Researcher: A phenylalanine sits almost at the N terminus of this target, putative 2'-deoxynucleoside 5'-phosphate N-hydrolase 1 from Chromadorea.

The target sequence is: VFILLLGMRIYFCGSIRAGRSDANLYKEIIAKLSGYGEVLTEHIGLDEPWNAPHLCAFASGQGSIDKDKCIFETDMNWLHSSNVVVAECTVPSLGVGFELGVAWKLDLPTLVLYRPADAHVSGLSALIRGAPSKKWHIVDYKGINDLDEYFTSFFTQYAPKK

The starting 63-residue minibinder is: SELVEEKRQELKEGVAIAKKKAKTPKALAKLRLQAKNYMKMYFPEKKMSKKQEKDFDVDEFFN

Predicted structure:
């Protein structure tokens, strides 16, 4: 009920192949985001997100291609039903890139989180950093403690009006 | 100040309803975080003590 007053359905994106330290970071980000609404993609913070119970239930009795279709359909349904997108982009991911492309096309408010000091020397893709939109926000940060003010600002701007 | 009172009432009603439904320590922790974030968003010059964050007494905070 209290979540309904904030009204946010949040799609969080992160690399499912992230190393142990980034997996813990994702858990912390998801925990902070849950204070603004419902995080549709909570499984990204699990140690083995590909084994999330909702994915196993959808893929029962089917091969790996059918599981991929279930993942795609589930994630796209969540993305289409979301109010905002938050993406951690330090570890490169084709999946995150795809999700961000859809988010941009859907004109969703999007917060991209990037740690330049921990990133590959090639930096964040220009197709992500350079996307034109007033709703597209790029944040270069150092660690989890930096994010509170950015989240407060982002969610204040996009909180649902009554 | 009409906006401030509207947001104060929204918080009070939301916390009251959520406290009735928050049955586990995890649900209570989420409620505390949501209330803290709501306060930062709409009442940035007001600061909650650690006790106020834990108890979620909106009337006590604004008195």
């Amino acid at each position: 009920v209290f979540i309904l007053l904030l009204g946010m359905r949040i799609y969080f994106c992160g690399s499912i192949r992230a190393g142990r330290s980034d997996a813990n970071l994702y858990k912390e980000i998801i925990a902070k985001l849950s204070g603004y609404g419902e995080v549709l993609t909570e499984h990204i913070g699990l140690d083995e997100p590909w084994n999330a119970p909702h994915l196993c239930a959808f893929a029962s009795g089917q091969g790996s291609i059918d599981k991929d279709k279930c993942i795609f359909e589930t994630d796209m349904n969540w993305l289409h039903s979301s109010n905002v997108v938050v993406a951690e982009c330090t570890v490169p991911s084709l999946g995150v890139g795809f999700e961000l492309g859809v988010a941009w096309k859907l004109d969703l408010p999007t917060l991209v989180l990037y740690r330049p000091a921990d990133a590959h020397v090639s930096g964040l893709s220009a197709l992500i950093r350079g996307a034109p939109s007033k709703k597209w926000h790029i944040v270069d940060y150092k660690g989890i403690n930096d994010l509170d003010e950015y989240f407060t600002s982002f969610f204040t701007q996009y909180a649902p009006k009554k | 100040s009409e906006l401030v009172e509207e947001k104060r009432q929204e918080l009070k009603e939301g916390v009251a309803i959520a406290k009735k439904k928050a049955k586990t320590p995890k649900a209570l922790a989420k409620l505390r975080l949501q209330a803290k974030n709501y306060m930062k968003m709409y009442f940035p010059e007001k600061k909650m003590s650690k006790k106020q964050e834990k108890d979620f007494d909106v009337d006590e905070f604004f008195n």

How do they meet?

Modeller: The binder's first helix touches that residue, target Phe2, while its second lies against target Leu6, Ser34 to Tyr36, and Thr156. All structures and outcomes here are computed predictions, untested by experiment.

Researcher: The first round is Gln34→Ser, in the binder's second helix. What happens?

Modeller: The glutamine hydrogen-bonds to the backbone of target Ser34 and touches Gly35. With serine, predicted binding is stronger, and this becomes the reference, the design that further mutations start from and are compared with. The pose shifts: serine bonds to the backbone of target Gly35 and meets Phe2, as does binder Ala35. A shorter side chain may let the helix settle closer.

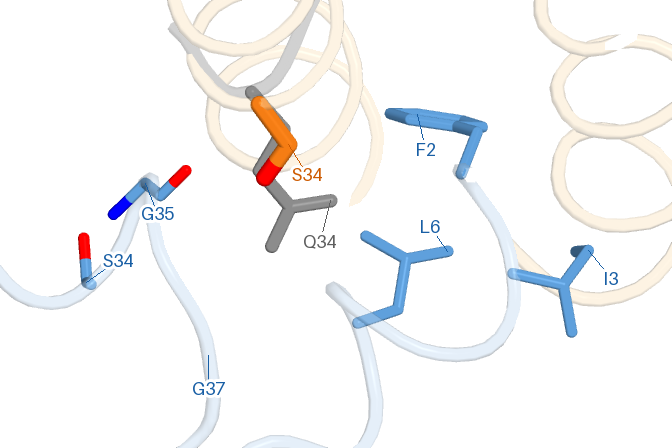
Gln34→Ser, with the old side chain gray, the new one orange, and target residues including Phe2, Ser34 and Gly35 blue. These views use one predicted model apiece and draw its polar contacts as dashes; the discussion ignores those that don't recur across predictions.

Researcher: What about Asn37→Ile, a turn along?

Modeller: Asn37 hydrogen-bonds to the backbone of target Gly35 and rests against Tyr36. Isoleucine is expected to hurt badly. The model cannot place this variant reliably, perhaps because a hydrocarbon side chain cannot supply that bond.

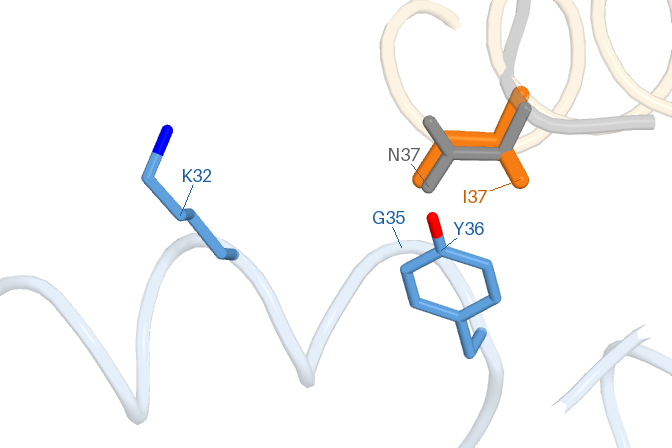
Asn37→Ile beside target Lys32, Gly35 and Tyr36.

Researcher: And Lys30→His, earlier in that helix?

Modeller: Lys30 touches target Ser34 and bonds to the backbone of Gly37. The variant is far less likely to bind, by the model, and has no dependable pose. Histidine may lack the reach or the positive charge that suits this stretch of backbone.

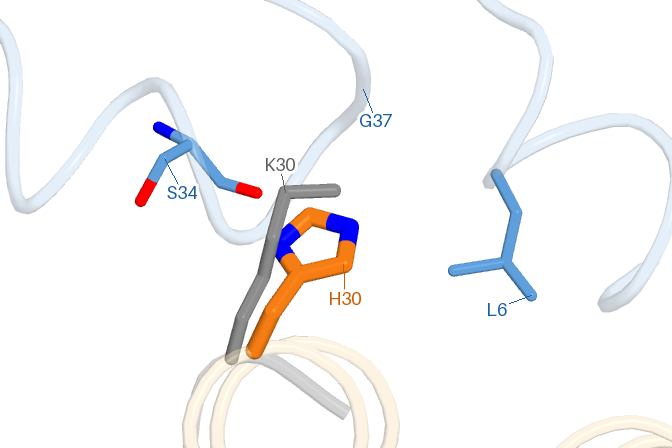
Lys30→His with target Leu6, Ser34 and Gly37.

Researcher: How does Pro44→Leu fare?

Modeller: Pro44, late in the second helix, has no lasting contact with the target. Predicted binding is much stronger with leucine, which joins the reference. It lies against target Thr152 and Thr156, while binder Tyr38 gains target Leu5 and binder Met41 gains target Phe155. The benefit could come from the added packing or from removing proline, which tends to disrupt helices.

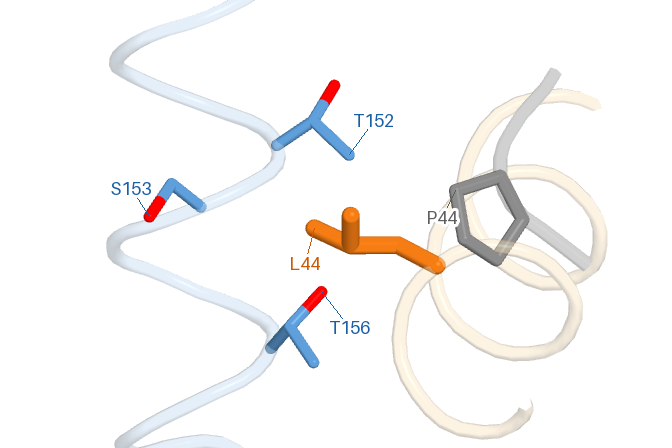
Pro44→Leu near target Thr152, Ser153 and Thr156, with the old binder laid onto the new pose.

Researcher: What does Met41→Phe do?

Modeller: Binder Met41 nestles among target Leu5, Tyr36, Phe155 and Thr156. Phenylalanine makes predicted binding far weaker, and no trustworthy arrangement emerges. A flexible methionine can probably follow this hydrophobic hollow where a rigid ring cannot.

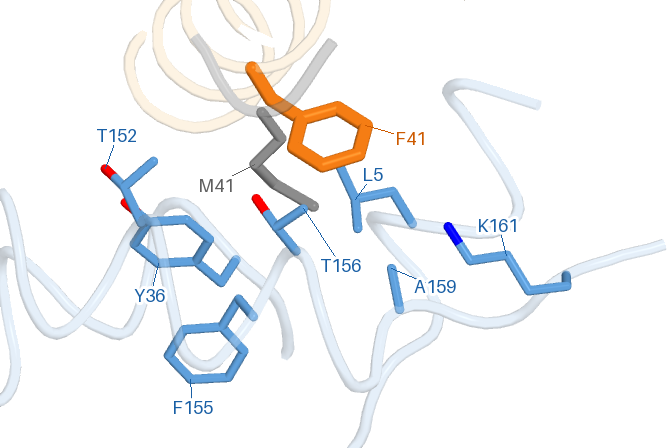
Met41→Phe among target Leu5, Tyr36, Phe155 and Thr156.

Researcher: And Leu31→Gly?

Modeller: Leu31, on the second helix, covers target Phe2 and Leu6. The mutation is expected to hurt greatly. Glycine keeps no steady contact, the pose moves, and binder Val15 and Ser34 both lose target Phe2. Leucine's bulk seems to help organize the packing around that ring.

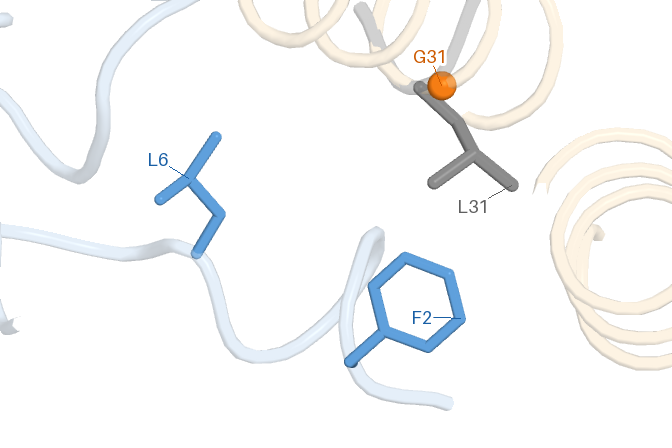
Leu31→Gly beside target Phe2 and Leu6.

Researcher: What about Leu31→Phe?

Modeller: It replaces the same leucine over target Phe2 and Leu6, and predicted binding is again much weaker. The ring touches both, plus Ile3, but binder Ser34 trades its bond to target Gly35 for one to the Phe2 backbone. Together these variants suggest that the position needs a particular size, with too much or too little bulk disturbing its neighbors.

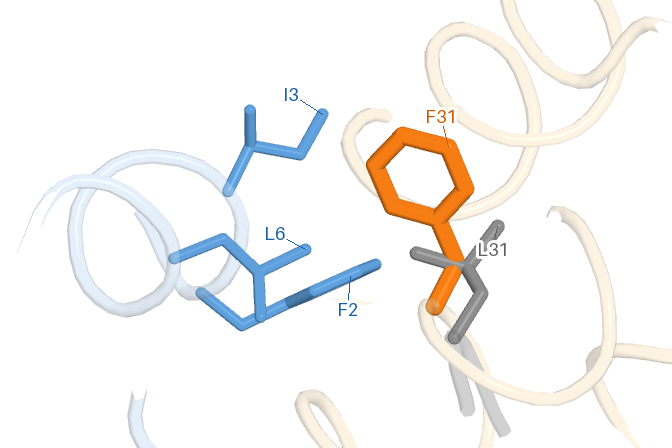
Leu31→Phe with target Phe2, Ile3 and Leu6.

Researcher: How does Leu44→Val compare?

Modeller: Leu44 rests on target Thr152 and Thr156. Predicted binding is about the same with valine, so the reference keeps leucine. Valine only grazes those threonines, and binder Glu45 gains a salt bridge to target Lys161. The earlier gain may therefore owe more to losing proline than to leucine's packing, though the new bridge could be compensating.

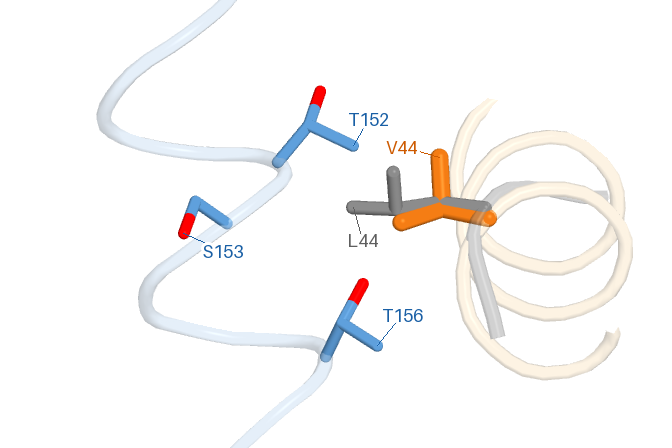
Leu44→Val near target Thr152, Ser153 and Thr156.

Researcher: What comes of Asn37→Lys?

Modeller: The asparagine holds the backbone of target Gly35 and touches Tyr36. With lysine, the design is less likely to bind, by the model. Lysine touches both residues and forms a salt bridge with target Asp148, but the backbone bond is gone. The charge pair seems to repay only part of that loss.

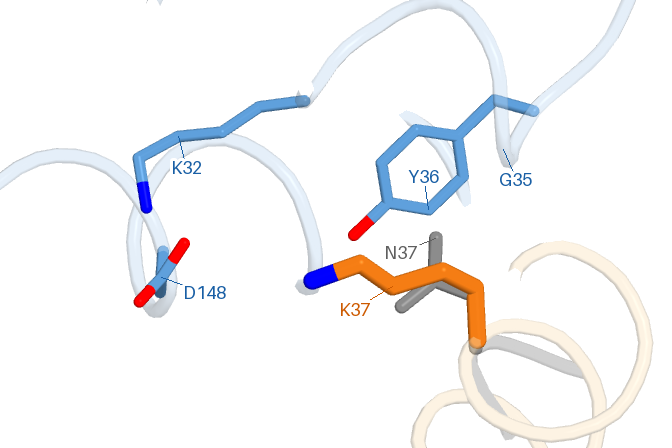
Asn37→Lys with target Gly35, Tyr36 and Asp148.

Researcher: In the binder's first helix, what about Val15→Ala?

Modeller: Val15 leans on target Phe2. Modelled binding is far weaker with alanine. It scarcely reaches the ring, binder Leu31 loses Phe2 as well, and binder Tyr38 loses its bond to that residue's backbone. Valine probably supports the whole cluster.

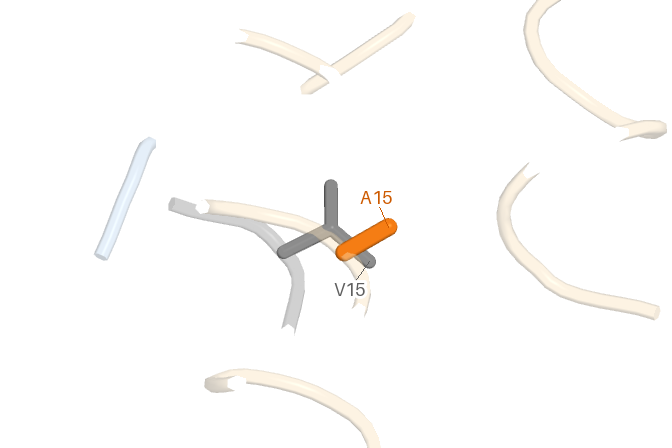
Val15→Ala, with the old binder laid onto the new pose and no target residue close enough to draw.

Researcher: And Val4→Ile?

Modeller: Val4, early in the first helix, has no regular target partner. Predicted binding is essentially unchanged, and the reference stays. Isoleucine finds no partner either, which likely explains why an extra carbon matters so little.

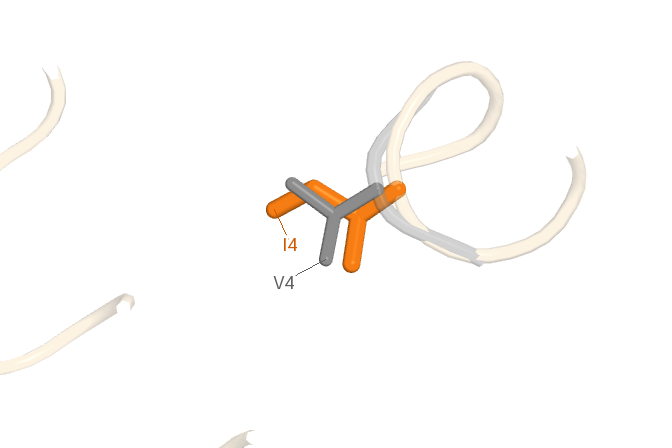
Val4→Ile, with no target residue near enough to show.

Researcher: How does Asn37→Met turn out?

Modeller: This again replaces the asparagine at target Gly35 and Tyr36. It is expected to hurt severely, and the model settles on no reliable pose. Isoleucine, lysine and methionine all fall short, which points to a need for asparagine's short amide and its backbone hydrogen bond.

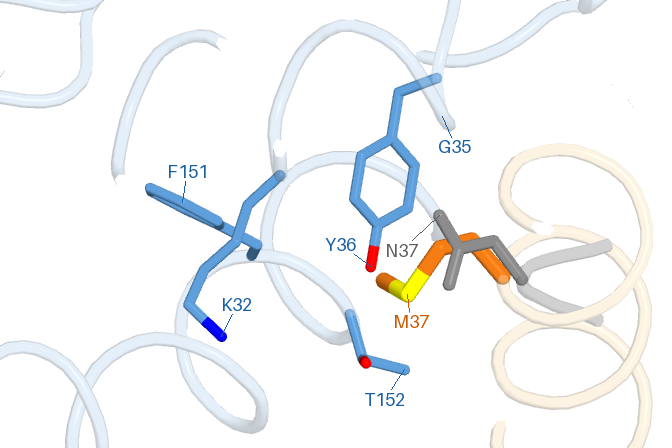
Asn37→Met near target Gly35, Tyr36 and Phe151, with the variant laid onto the earlier design's pose.

Researcher: What about Lys7→Leu?

Modeller: Lys7, in the first helix, makes no consistent target contact. The mutation is expected to help, and it enters the reference. Leucine makes no steady contact either, but binder Glu10 and Tyr38 gain hydrogen bonds to the backbones of target Phe2 and Val1, respectively. Its own contacts do not explain the result; it may steady the binder's helices.

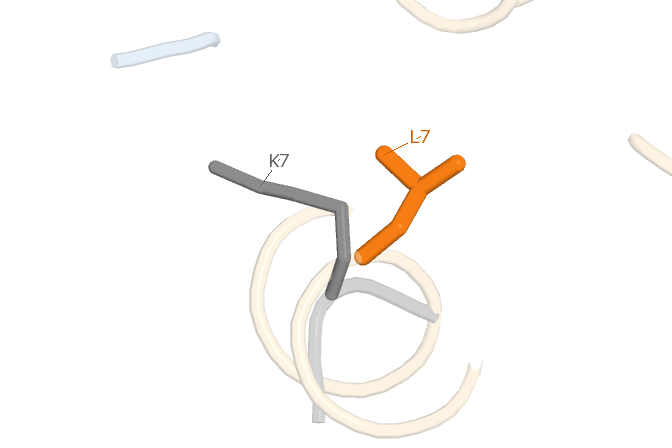
Lys7→Leu, with no target residue within drawing range.

Researcher: And Leu11→Pro, a turn further on?

Modeller: Leu11 sits against target Phe2. Proline leaves the design much less likely to bind, by the model. That contact disappears, along with the backbone bonds just gained by binder Glu10 and Tyr38. Proline likely removes hydrophobic cover from the ring and may also bend the helix.

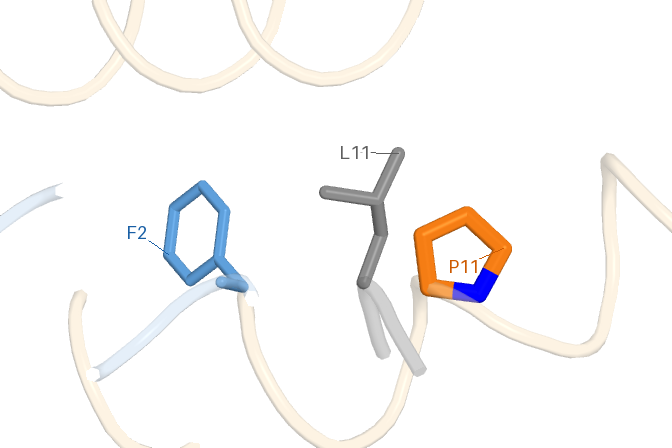
Leu11→Pro beside target Phe2.

Researcher: What does Glu45→Ser do in the second helix?

Modeller: Glu45 forms a salt bridge with target Lys161. Predicted binding holds about level, and the reference retains glutamate. Serine loses the bridge and only brushes target Thr156, so that charge pair appears to contribute little.

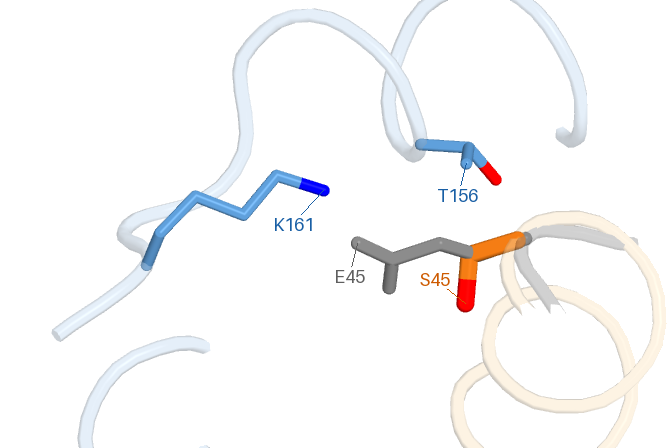
Glu45→Ser with target Thr156 and Lys161.

Researcher: And Leu11→Glu?

Modeller: The leucine, as before, contacts target Phe2. Predicted binding is far weaker with glutamate. It touches target Val1 and Phe2 and bonds to the Phe2 backbone, but binder Glu10 loses its own bond there and binder Ile17 loses target Ile3. As with proline, the likely cost is losing leucine's nonpolar surface beside the ring.

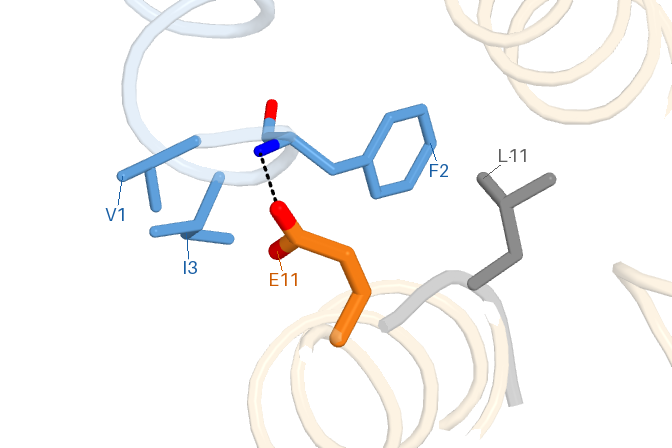
Leu11→Glu near target Val1, Phe2 and Ile3, with the old binder laid onto the new pose.

Researcher: Which design ranks best overall?

Modeller: The one carrying Lys7→Leu + Gln34→Ser + Pro44→Leu. Its predicted binding is much stronger than the starting design's, and the model is confident of its interface.

Its sequence is: SELVEELRQELKEGVAIAKKKAKTPKALAKLRLSAKNYMKMYFLEKKMSKKQEKDFDVDEFFN

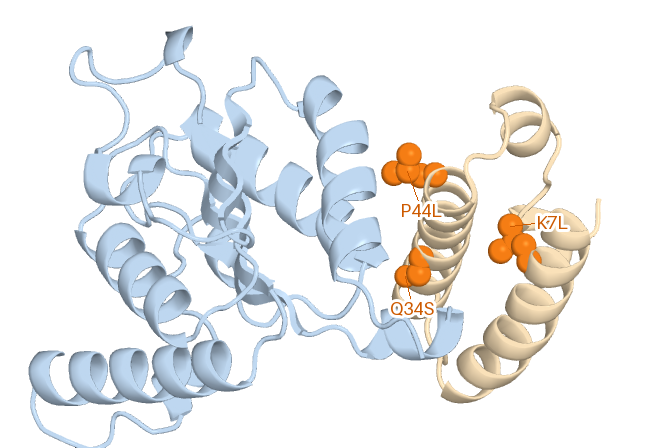
The whole final complex, with the target pale blue, the binder pale orange, and side chains that differ from the start as orange spheres.

Researcher: So what does this target want from a binder?

Modeller: The predictions favor a fitted hydrophobic surround for target Phe2, built from binder Leu11, Val15 and Leu31. Binder Glu10 and Tyr38 bond to the nearby target backbone, though no mutation tests them directly. At target Gly35, the favored partners are short polar side chains that bond to its backbone, binder Ser34 and Asn37, with lysine preferred to histidine at binder position 30. The hollow formed by target Leu5, Tyr36, Phe155 and Thr156 suits the flexible binder Met41. Toward the edges of the binder's interface, leucine or valine serves at 44, leucine is preferred to lysine at 7, and the salt bridge from 45 looks optional.

The predictions argue against proline at binder positions 11 and 44, a negative charge at 11, shrinking 15 or 31, phenylalanine at 31 or 41, and giving up the amide at 37, even in exchange for a salt bridge.